The target is an AraC family transcriptional regulator from Pseudomonas cavernicola.

Target sequence: MAQGGSSYVEVLDRARFAISRMLLKETELSIKLIAELIGYSDAASFNRAFRRWTASTPQGWRLERQLRA

Starting nanobody, numbered sequentially along the chain: QVQLVESGGGLVQPGGSLRLSCAASGSDFSSSFMGWYRQAPGKQRELVAHISDTGFIDYADSVKGRFTISRDNAKNTVYLQMNSLKPEDTAVYYCNERKFSDDDDGGPPDPGYQSWGQGTQVTVSS

Here is the predicted structure of the unmutated complex.
Amino acid sequence: MAQGGSSYVEVLDRARFAISRMLLKETELSIKLIAELIGYSDAASFNRAFRRWTASTPQGWRLERQLRA
Amino acid sequence: QVQLVESGGGLVQPGGSLRLSCAASGSDFSSSFMGWYRQAPGKQRELVAHISDTGFIDYADSVKGRFTISRDNAKNTVYLQMNSLKPEDTAVYYCNERKFSDDDDGGPPDPGYQSWGQGTQVTVSS
């Protein structure tokens, strides 16, 4: 039984944040598929998490990166 | 009503450093998503750095490794430390505050939950 300075949930959230940004930026995968790949039950759960991280939707974040190209 | 006041801009030579500050008032700062954006003449405003209320940070690729965003909730202030400045960093830098709605069903953030400062000029020139 392990406890540390960061919870398992916080570590998982940080990893999901990094991986989701990579997938949104480097691929054309749908938001639904990205959510499944990183372990969310559905796109809505992923959208809520991503908003907590960035105050933006995954799709909005992706589009902003494309428009700045 | 939120008010955001940027400071710390100026003229600096390439390779130099500046630290921008943004003091917020009239808001629950600790629950706010804070960001720095910049706009050069003739260009669209672009994200530079963003920090969530719980410390998730995102940088534009062009500034990663050179700029550091941080926040001090006790002072209601967000900072942008800018190192190794380049002429292409020349822009008006704007502080942004956003609020997240916990019950939003995947729609974009409501524009009414977003506030901007008036901007501070950063000029990088020899």
């Amino acid at each position: 039984m392990a406890q540390g300075g960061s919870s398992y949930v916080e570590v998982l959230d940080r990893a999901r944040f990094a991986i989701s940004r990579m997938l949104l930026k480097e691929t054309e995968l749908s938001i639904k598929l990205i959510a499944e790949l990183i372990g969310y039950s559905d796109a809505a759960s992923f959208n809520r998490a991503f908003r907590r991280w960035t105050a933006s939707t995954p799709q909005g974040w992706r589009l902003e990166r494309q428009l700045r190209a | 009503q939120v008010q955001l006041v940027e400071s710390g801009g100026g003229l600096v030579q390439p390779g130099g450093s500046l630290r921008l500050s943004c003091a917020a008032s009239g808001s629950d700062f600790s629950s706010s998503f804070m960001g720095w954006y910049r706009q050069a003449p003739g260009k669209q405003r672009e994200l530079v750095a963003h920090i969530s209320d719980t410390g998730f940070i995102d940088y534009a690729d062009s500034v990663k490794g050179r700029f550091t965003i941080s926040r001090d909730n006790a002072k209601n202030t967000v900072y942008l430390q800018m190192n190794s400045l380049k002429p292409e960093d020349t822009a008006v830098y704007y502080c942004n505050e956003r609020k997240f709605s916990d019950d939003d069903d995947g729609g974009p953030p409501d524009p009414g939950y977003q506030s901007w400062g008036q901007g501070t000029q950063v000029t990088v020139s020899s």

All structures here, and every gain or loss in binding, are computed rather than measured.

## Mutant 1: F33L and I57F

Where is the F33L/I57F mutant predicted to stand relative to the reference, the best design so far and initially the starting nanobody? Behind it. The binder's Phe33, in CDR1, rests against target Arg52, Thr54 and Ala55, while its Ile57, in CDR2, only grazes target Phe17 and Arg21. The mutant has no reliable placement, and either the lost ring or the added one could be responsible.

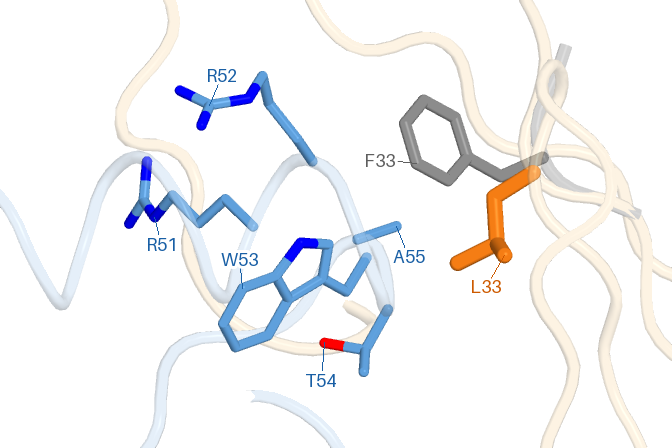
F33L overlaid on the reference pose, with the old side chain gray, the new one orange and target residues Arg51 to Ala55 blue. In every panel, a dashed line is a polar contact in that particular model; a bond that most other predictions lack is treated as absent in the text.

## Mutant 2: D58Y

How does D58Y affect recognition of the target? Predicted recognition suffers. Asp58, in the binder's CDR2, forms salt bridges with target Arg21 and Arg65, and both hydrogen-bonds to and lies against target Trp61. With tyrosine the pose becomes uncertain, probably because a bulky neutral ring cannot replace a carboxylate between two arginines.

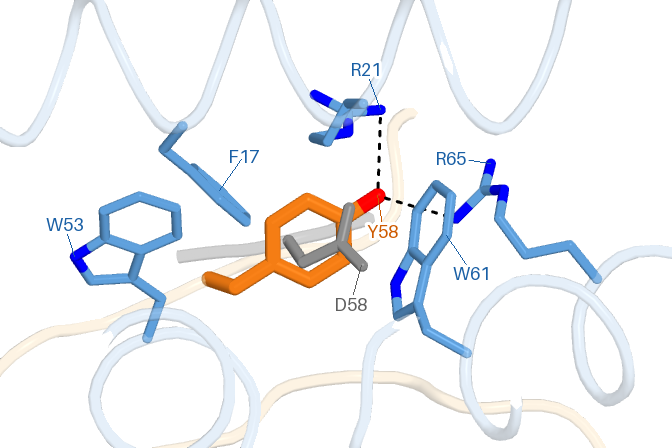
D58Y with target Arg21, Trp61 and Arg65.

## Mutant 3: I57G and G106D

Do I57G and G106D make the binder stick better? No, predicted binding is worse. The binder gives up the lightly engaged Ile57 side chain and changes Gly106, in CDR3, whose backbone hydrogen-bonds to target Arg51. An aspartate near arginine might seem favorable, but no convincing complex emerges, and the two effects cannot be separated.

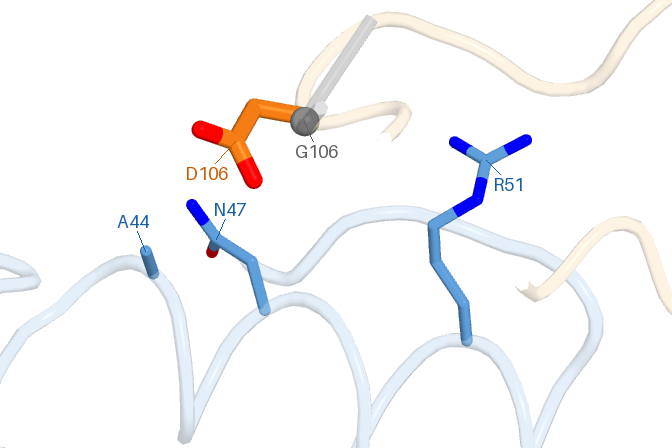
G106D with target Ala44, Asn47 and Arg51.

## Mutant 4: F56Y and D58Q

Is the F56Y/D58Q mutant expected to bind more tightly or more loosely than the reference? More loosely. Phe56, in the binder's CDR2, nestles against target Asp13, Arg14, Phe17 and Trp53. Tyrosine adds a hydroxyl there, while glutamine removes the charge behind the binder's Asp58 salt bridges. Either could account for the poorly defined pose.

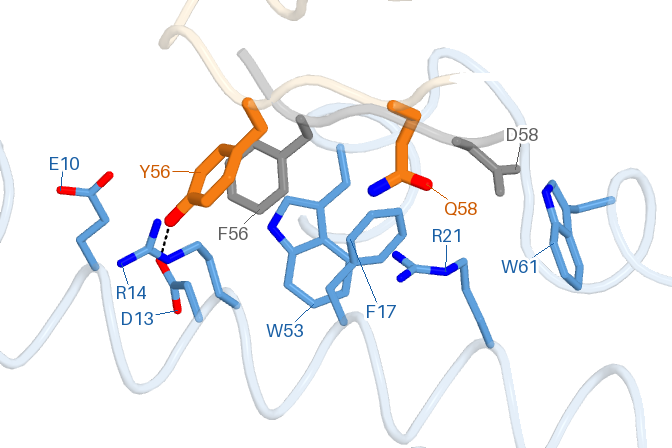
F56Y and D58Q with target Arg14, Phe17, Arg21, Trp53 and Trp61.

## Mutant 5: S52D

Does the S52D mutant outperform the reference? No, it is predicted to underperform. The binder's Ser52, in CDR2, only brushes target Arg52 and Trp53, yet aspartate leaves the placement in doubt. Such slight contacts do not explain the loss; serine may help shape the loop.

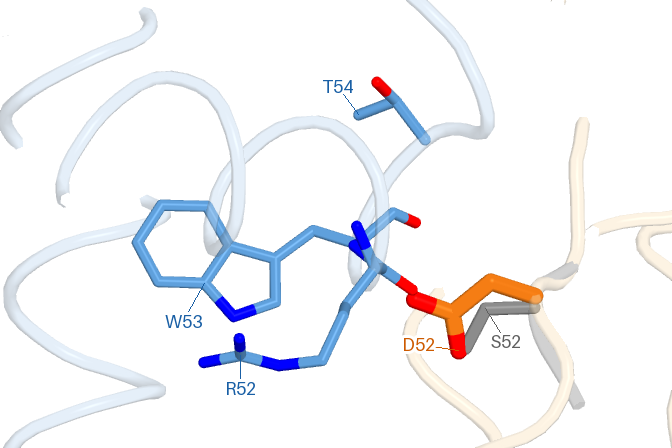
S52D overlaid on the reference pose, beside target Arg52, Trp53 and Thr54.

## Mutant 6: G106Q

Where does G106Q leave the binder relative to the reference? Behind, in predicted binding, and without a dependable pose. Glutamine could in principle make the same backbone hydrogen bond to target Arg51, so the binder may need glycine's flexibility or small size at this point in CDR3.

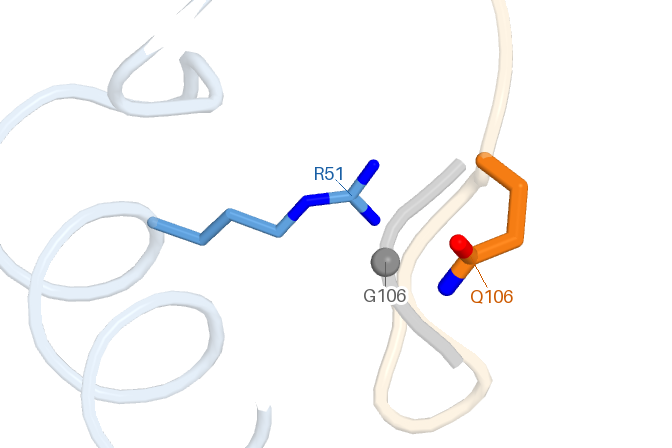
G106Q overlaid on the reference pose, beside target Arg51.

## Mutant 7: F56S

What does F56S do to recognition? It is predicted to suffer, and the binder no longer docks convincingly. Serine is probably too small and polar to cover target Phe17, Trp53 and the neighboring Asp13 and Arg14 as the phenyl ring does.

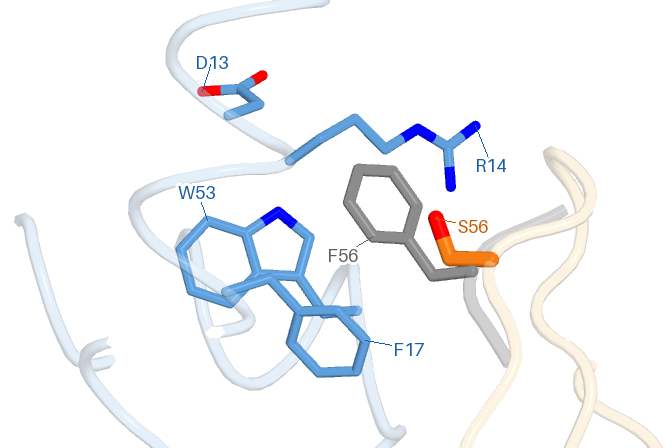
F56S overlaid on the reference pose, with target Asp13, Arg14, Phe17 and Trp53.

## Mutant 8: D58S and Y59W

Do D58S and Y59W improve the binder's hold? No, they weaken predicted binding and leave the pose unresolved. Serine cannot form the binder's Asp58 salt bridges, which is a plausible cause. However, tryptophan also enlarges its CDR2 neighbor Tyr59, which lies at the fringe of target Arg65, and could contribute.

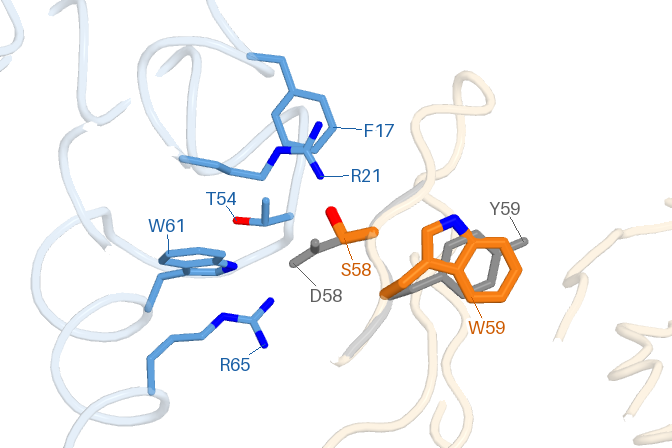
D58S and Y59W overlaid on the reference pose, with target Arg21, Trp61 and Arg65.

## Mutant 9: F56Y, D58F and G107S

Is binding tighter or looser with F56Y, D58F and G107S? Looser, by prediction, with no trustworthy placement. Three binder contacts are altered together: the Phe56 ring gains a hydroxyl, Asp58 loses its charge, and Gly107, in CDR3, gains a side chain where its backbone hydrogen-bonds to target Arg51. None can be singled out.

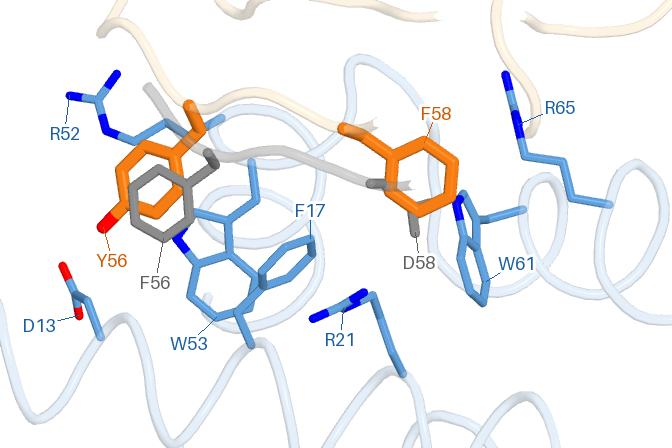
F56Y and D58F with target Phe17, Arg21, Trp53, Trp61 and Arg65.

## Mutant 10: F33T, G55I and F56I

Does the F33T/G55I/F56I mutant outperform the reference? No, it underperforms in the predictions. The binder trades two interface rings for smaller branched side chains, and adds bulk at Gly55, whose CDR2 backbone hydrogen-bonds to target Arg14. Lost aromatic packing could explain the uncertain pose, though no substitution is isolated.

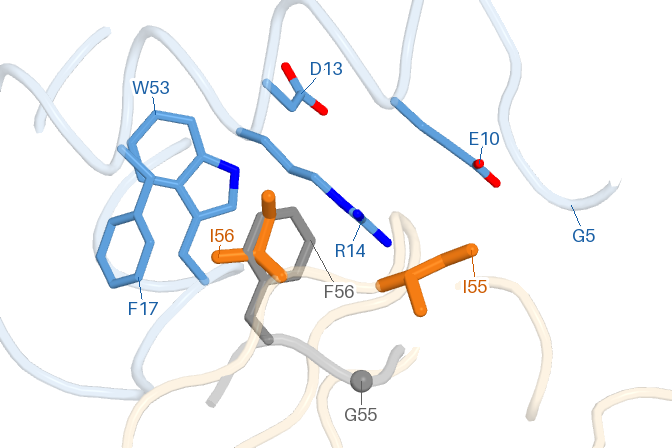
F56I and G55I with target Asp13, Arg14, Phe17 and Trp53.

## Mutant 11: S52G

Where does the S52G mutant stand in predicted binding? Behind the reference, with its position on the target unclear. Removing the binder's serine side chain is unfavorable, just as adding charge is. Its faint contact with target Arg52 and Trp53 explains neither result, which suggests a structural role within CDR2.

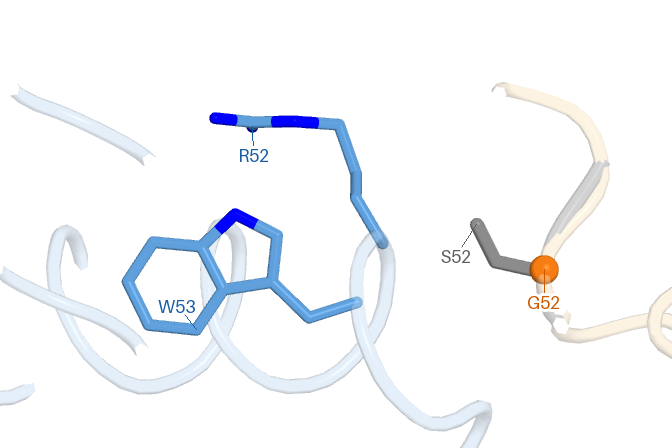
S52G overlaid on the reference pose, beside target Arg52 and Trp53.

## Mutant 12: G55Y and D58S

How do G55Y and D58S affect recognition? Predicted recognition declines, and no reliable pose is found. The binder gains a large ring near target Arg14 and loses the carboxylate that pairs with target Arg21 and Arg65. Earlier results point to the lost charge, but this mutant alone cannot settle it.

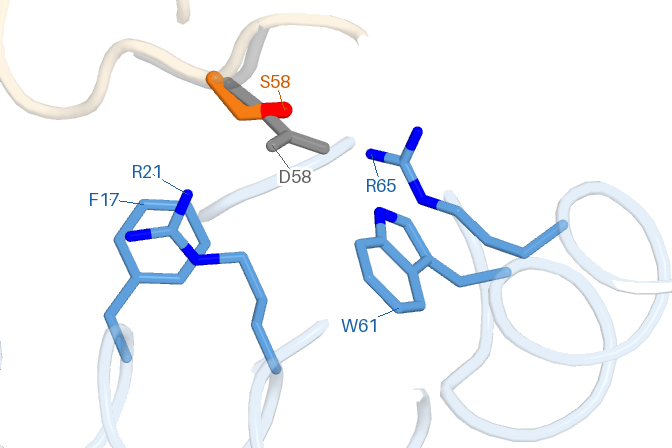
D58S overlaid on the reference pose, with target Phe17, Arg21, Trp61 and Arg65.

## Mutant 13: S52D and F56L

Do S52D and F56L make the binder stick better? No, predicted binding is worse, and the docking is ambiguous. Leucine keeps the binder's position 56 hydrophobic but offers no flat ring to target Phe17 and Trp53. Since S52D is already unfavorable alone, this says little about leucine.

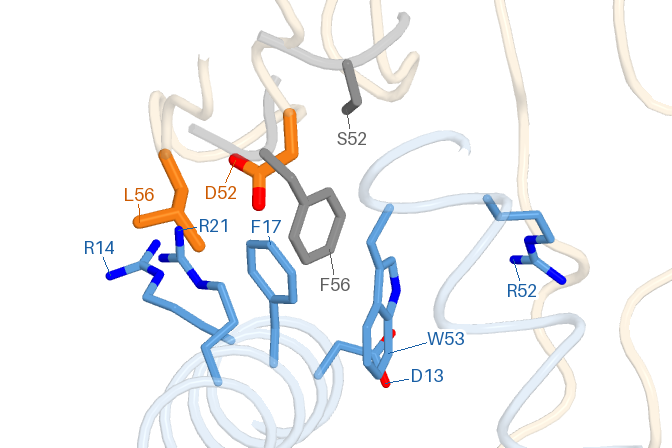
F56L and S52D with target Arg14, Phe17, Arg52 and Trp53.

## Mutant 14: G55Y

Is the G55Y mutant expected to bind more tightly or more loosely than the reference? More tightly, and it becomes the new reference. Tyr55 keeps glycine's backbone hydrogen bond to target Arg14, and the gains appear elsewhere. The binder's Asp53 forms a salt bridge with target Arg52, its Thr54 backbone bonds to target Arg14, and its Pro109 settles against target Arg51, although its Phe100 leaves target Arg52.

The ring makes no steady contact of its own, so it may act by favoring a better CDR2 conformation. The result also pins the loss in mutant 12 on D58S.

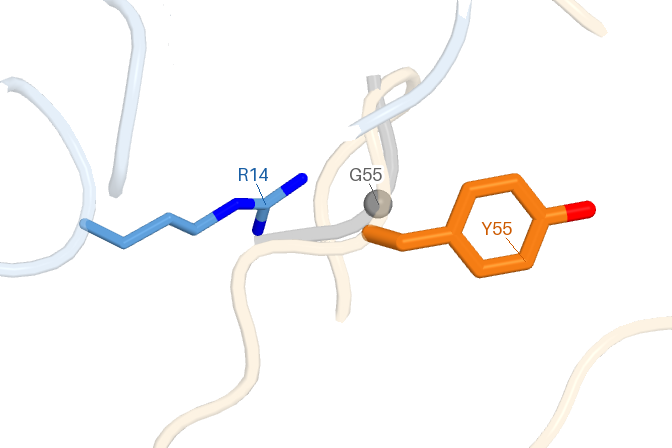
G55Y beside target Arg14.

## Mutant 15: H50Q and S101D

Does adding H50Q and S101D outperform the new reference? Yes, it is predicted to, and both substitutions are carried forward. In the binder's CDR2, Gln50 preserves histidine's hydrogen bond to the backbone of target Thr54 but not its packing there. Position 101, in CDR3, makes no lasting target contact as either serine or aspartate.

Elsewhere, the binder's Phe33 gains packing on target Thr54, its Phe100 shifts from target Ala55 to Arg52, and its Asp104 backbone bonds to target Arg51 as its Pro109 loses that contact. The added negative charge may suit this arginine-rich surface, but neither substitution can be credited alone.

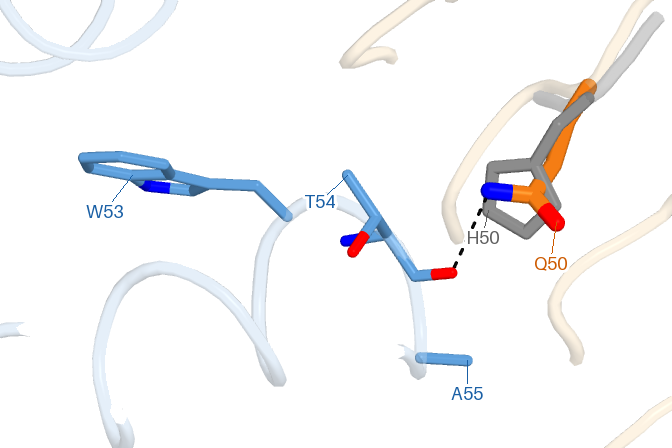
H50Q with target Trp53, Thr54 and Ala55.

## Mutant 16: S52Y and F56Y

Where does the S52Y/F56Y mutant stand relative to the reference? Far behind in predicted binding, with no credible pose. Both binder positions border target Trp53. A large ring replacing Ser52 may distort CDR2, and a hydroxyl added to Phe56 may fit poorly against target Phe17 and Trp53. Their shares of the loss are unknown.

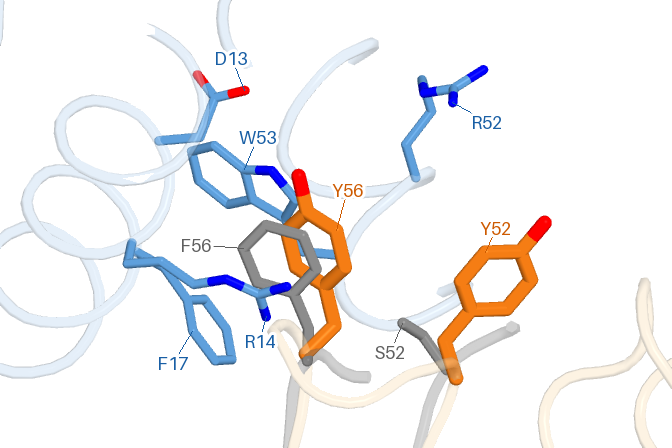
F56Y and S52Y overlaid on the reference pose, with target Arg14, Phe17, Arg52 and Trp53.

## Mutant 17: F56W

What is the effect of F56W on recognition? Predicted recognition suffers greatly, and the complex becomes ill-defined. Tryptophan is aromatic but probably too large for the site formed by target Asp13, Arg14, Phe17 and Trp53. Together with F56S, this suggests a site closely matched to phenylalanine.

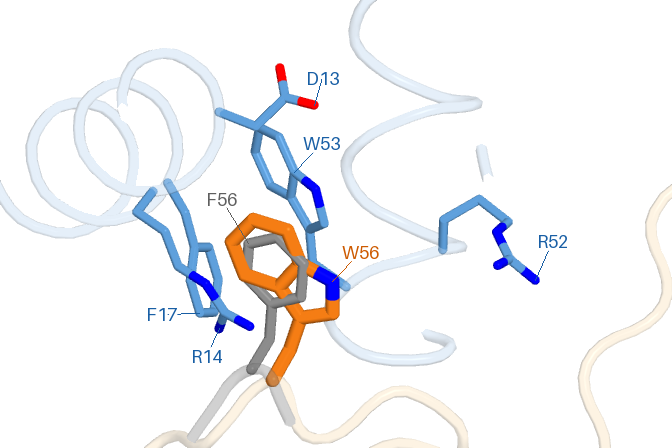
F56W with target Asp13, Arg14, Phe17 and Trp53.

## Mutant 18: R98Y, G107A and P108F

Do R98Y, G107A and P108F make the binder stick better? Yes, predicted binding improves greatly, and all three CDR3 substitutions are kept. In the reference, the binder's Arg98 only skims target Ala55 and Ser56, its Gly107 hardly reaches target Arg51, and its Pro108 has no steady partner. Now Tyr98 lies against target Ala55, Ala107 makes a backbone-to-backbone hydrogen bond with target Thr57, and Phe108 rests on target Gly60 and Glu64.

The binder's Phe33 also gains packing on target Trp53, its Pro109 meets target Ala55, and its Tyr59 backbone bonds to target Arg65. CDR3 seems to settle over the target's loop and the following helix, where small residues leave room for rings, though the credit cannot be divided.

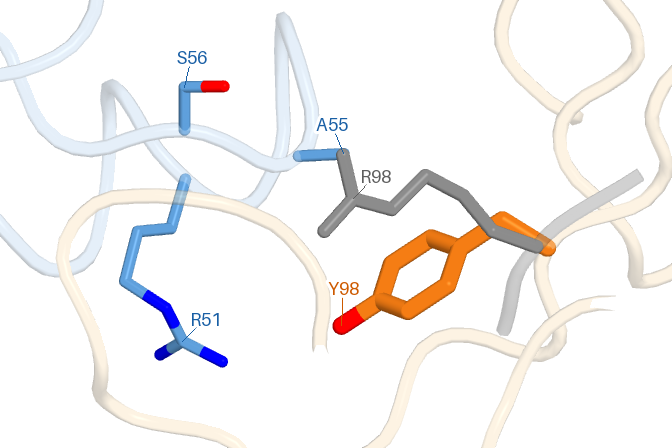
R98Y with target Arg51, Ala55 and Ser56.

## What the predictions favor

The best design overall is mutant 18, carrying H50Q, G55Y, R98Y, S101D, G107A and P108F. Its modelled interface is well defined, and its predicted binding is far better than the starting nanobody's.

Final sequence: QVQLVESGGGLVQPGGSLRLSCAASGSDFSSSFMGWYRQAPGKQRELVAQISDTYFIDYADSVKGRFTISRDNAKNTVYLQMNSLKPEDTAVYYCNEYKFDDDDDGAFPDPGYQSWGQGTQVTVSS

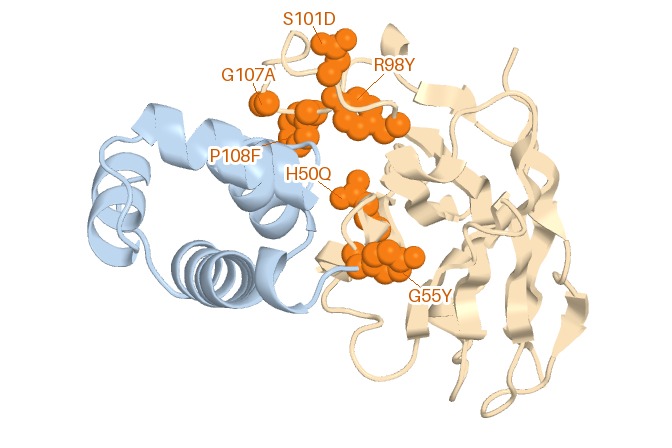
The whole final complex, with the target pale blue, the binder pale orange and side chains that differ from the start as orange spheres.

The predictions favor a binder that meets this target's positive charges with acids and its exposed flat patches with rings. In CDR2, they favor phenylalanine at 56 against target Phe17 and Trp53, and aspartate at 58 between target Arg21 and Arg65. Tyrosine is preferred to glycine at binder position 55, and glutamine at 50 can supply the hydrogen bond to target Thr54. The binder's Asp53, with framework Glu46 and Asp61, pairs with target Arg52, Arg68 and Lys25, respectively, although these positions are never varied.

The binder's Phe33 and Phe100 cover the target's stretch from Arg51 to Ala55. In CDR3, Tyr98, Ala107 and Phe108 are favored as a set, extending the interface from target Ala55 to Glu64.

The changes to avoid are removing the charge at binder position 58, shrinking or enlarging the ring at 56, and replacing Ser52 or Gly106, which appear to matter for loop shape more than for side-chain contacts.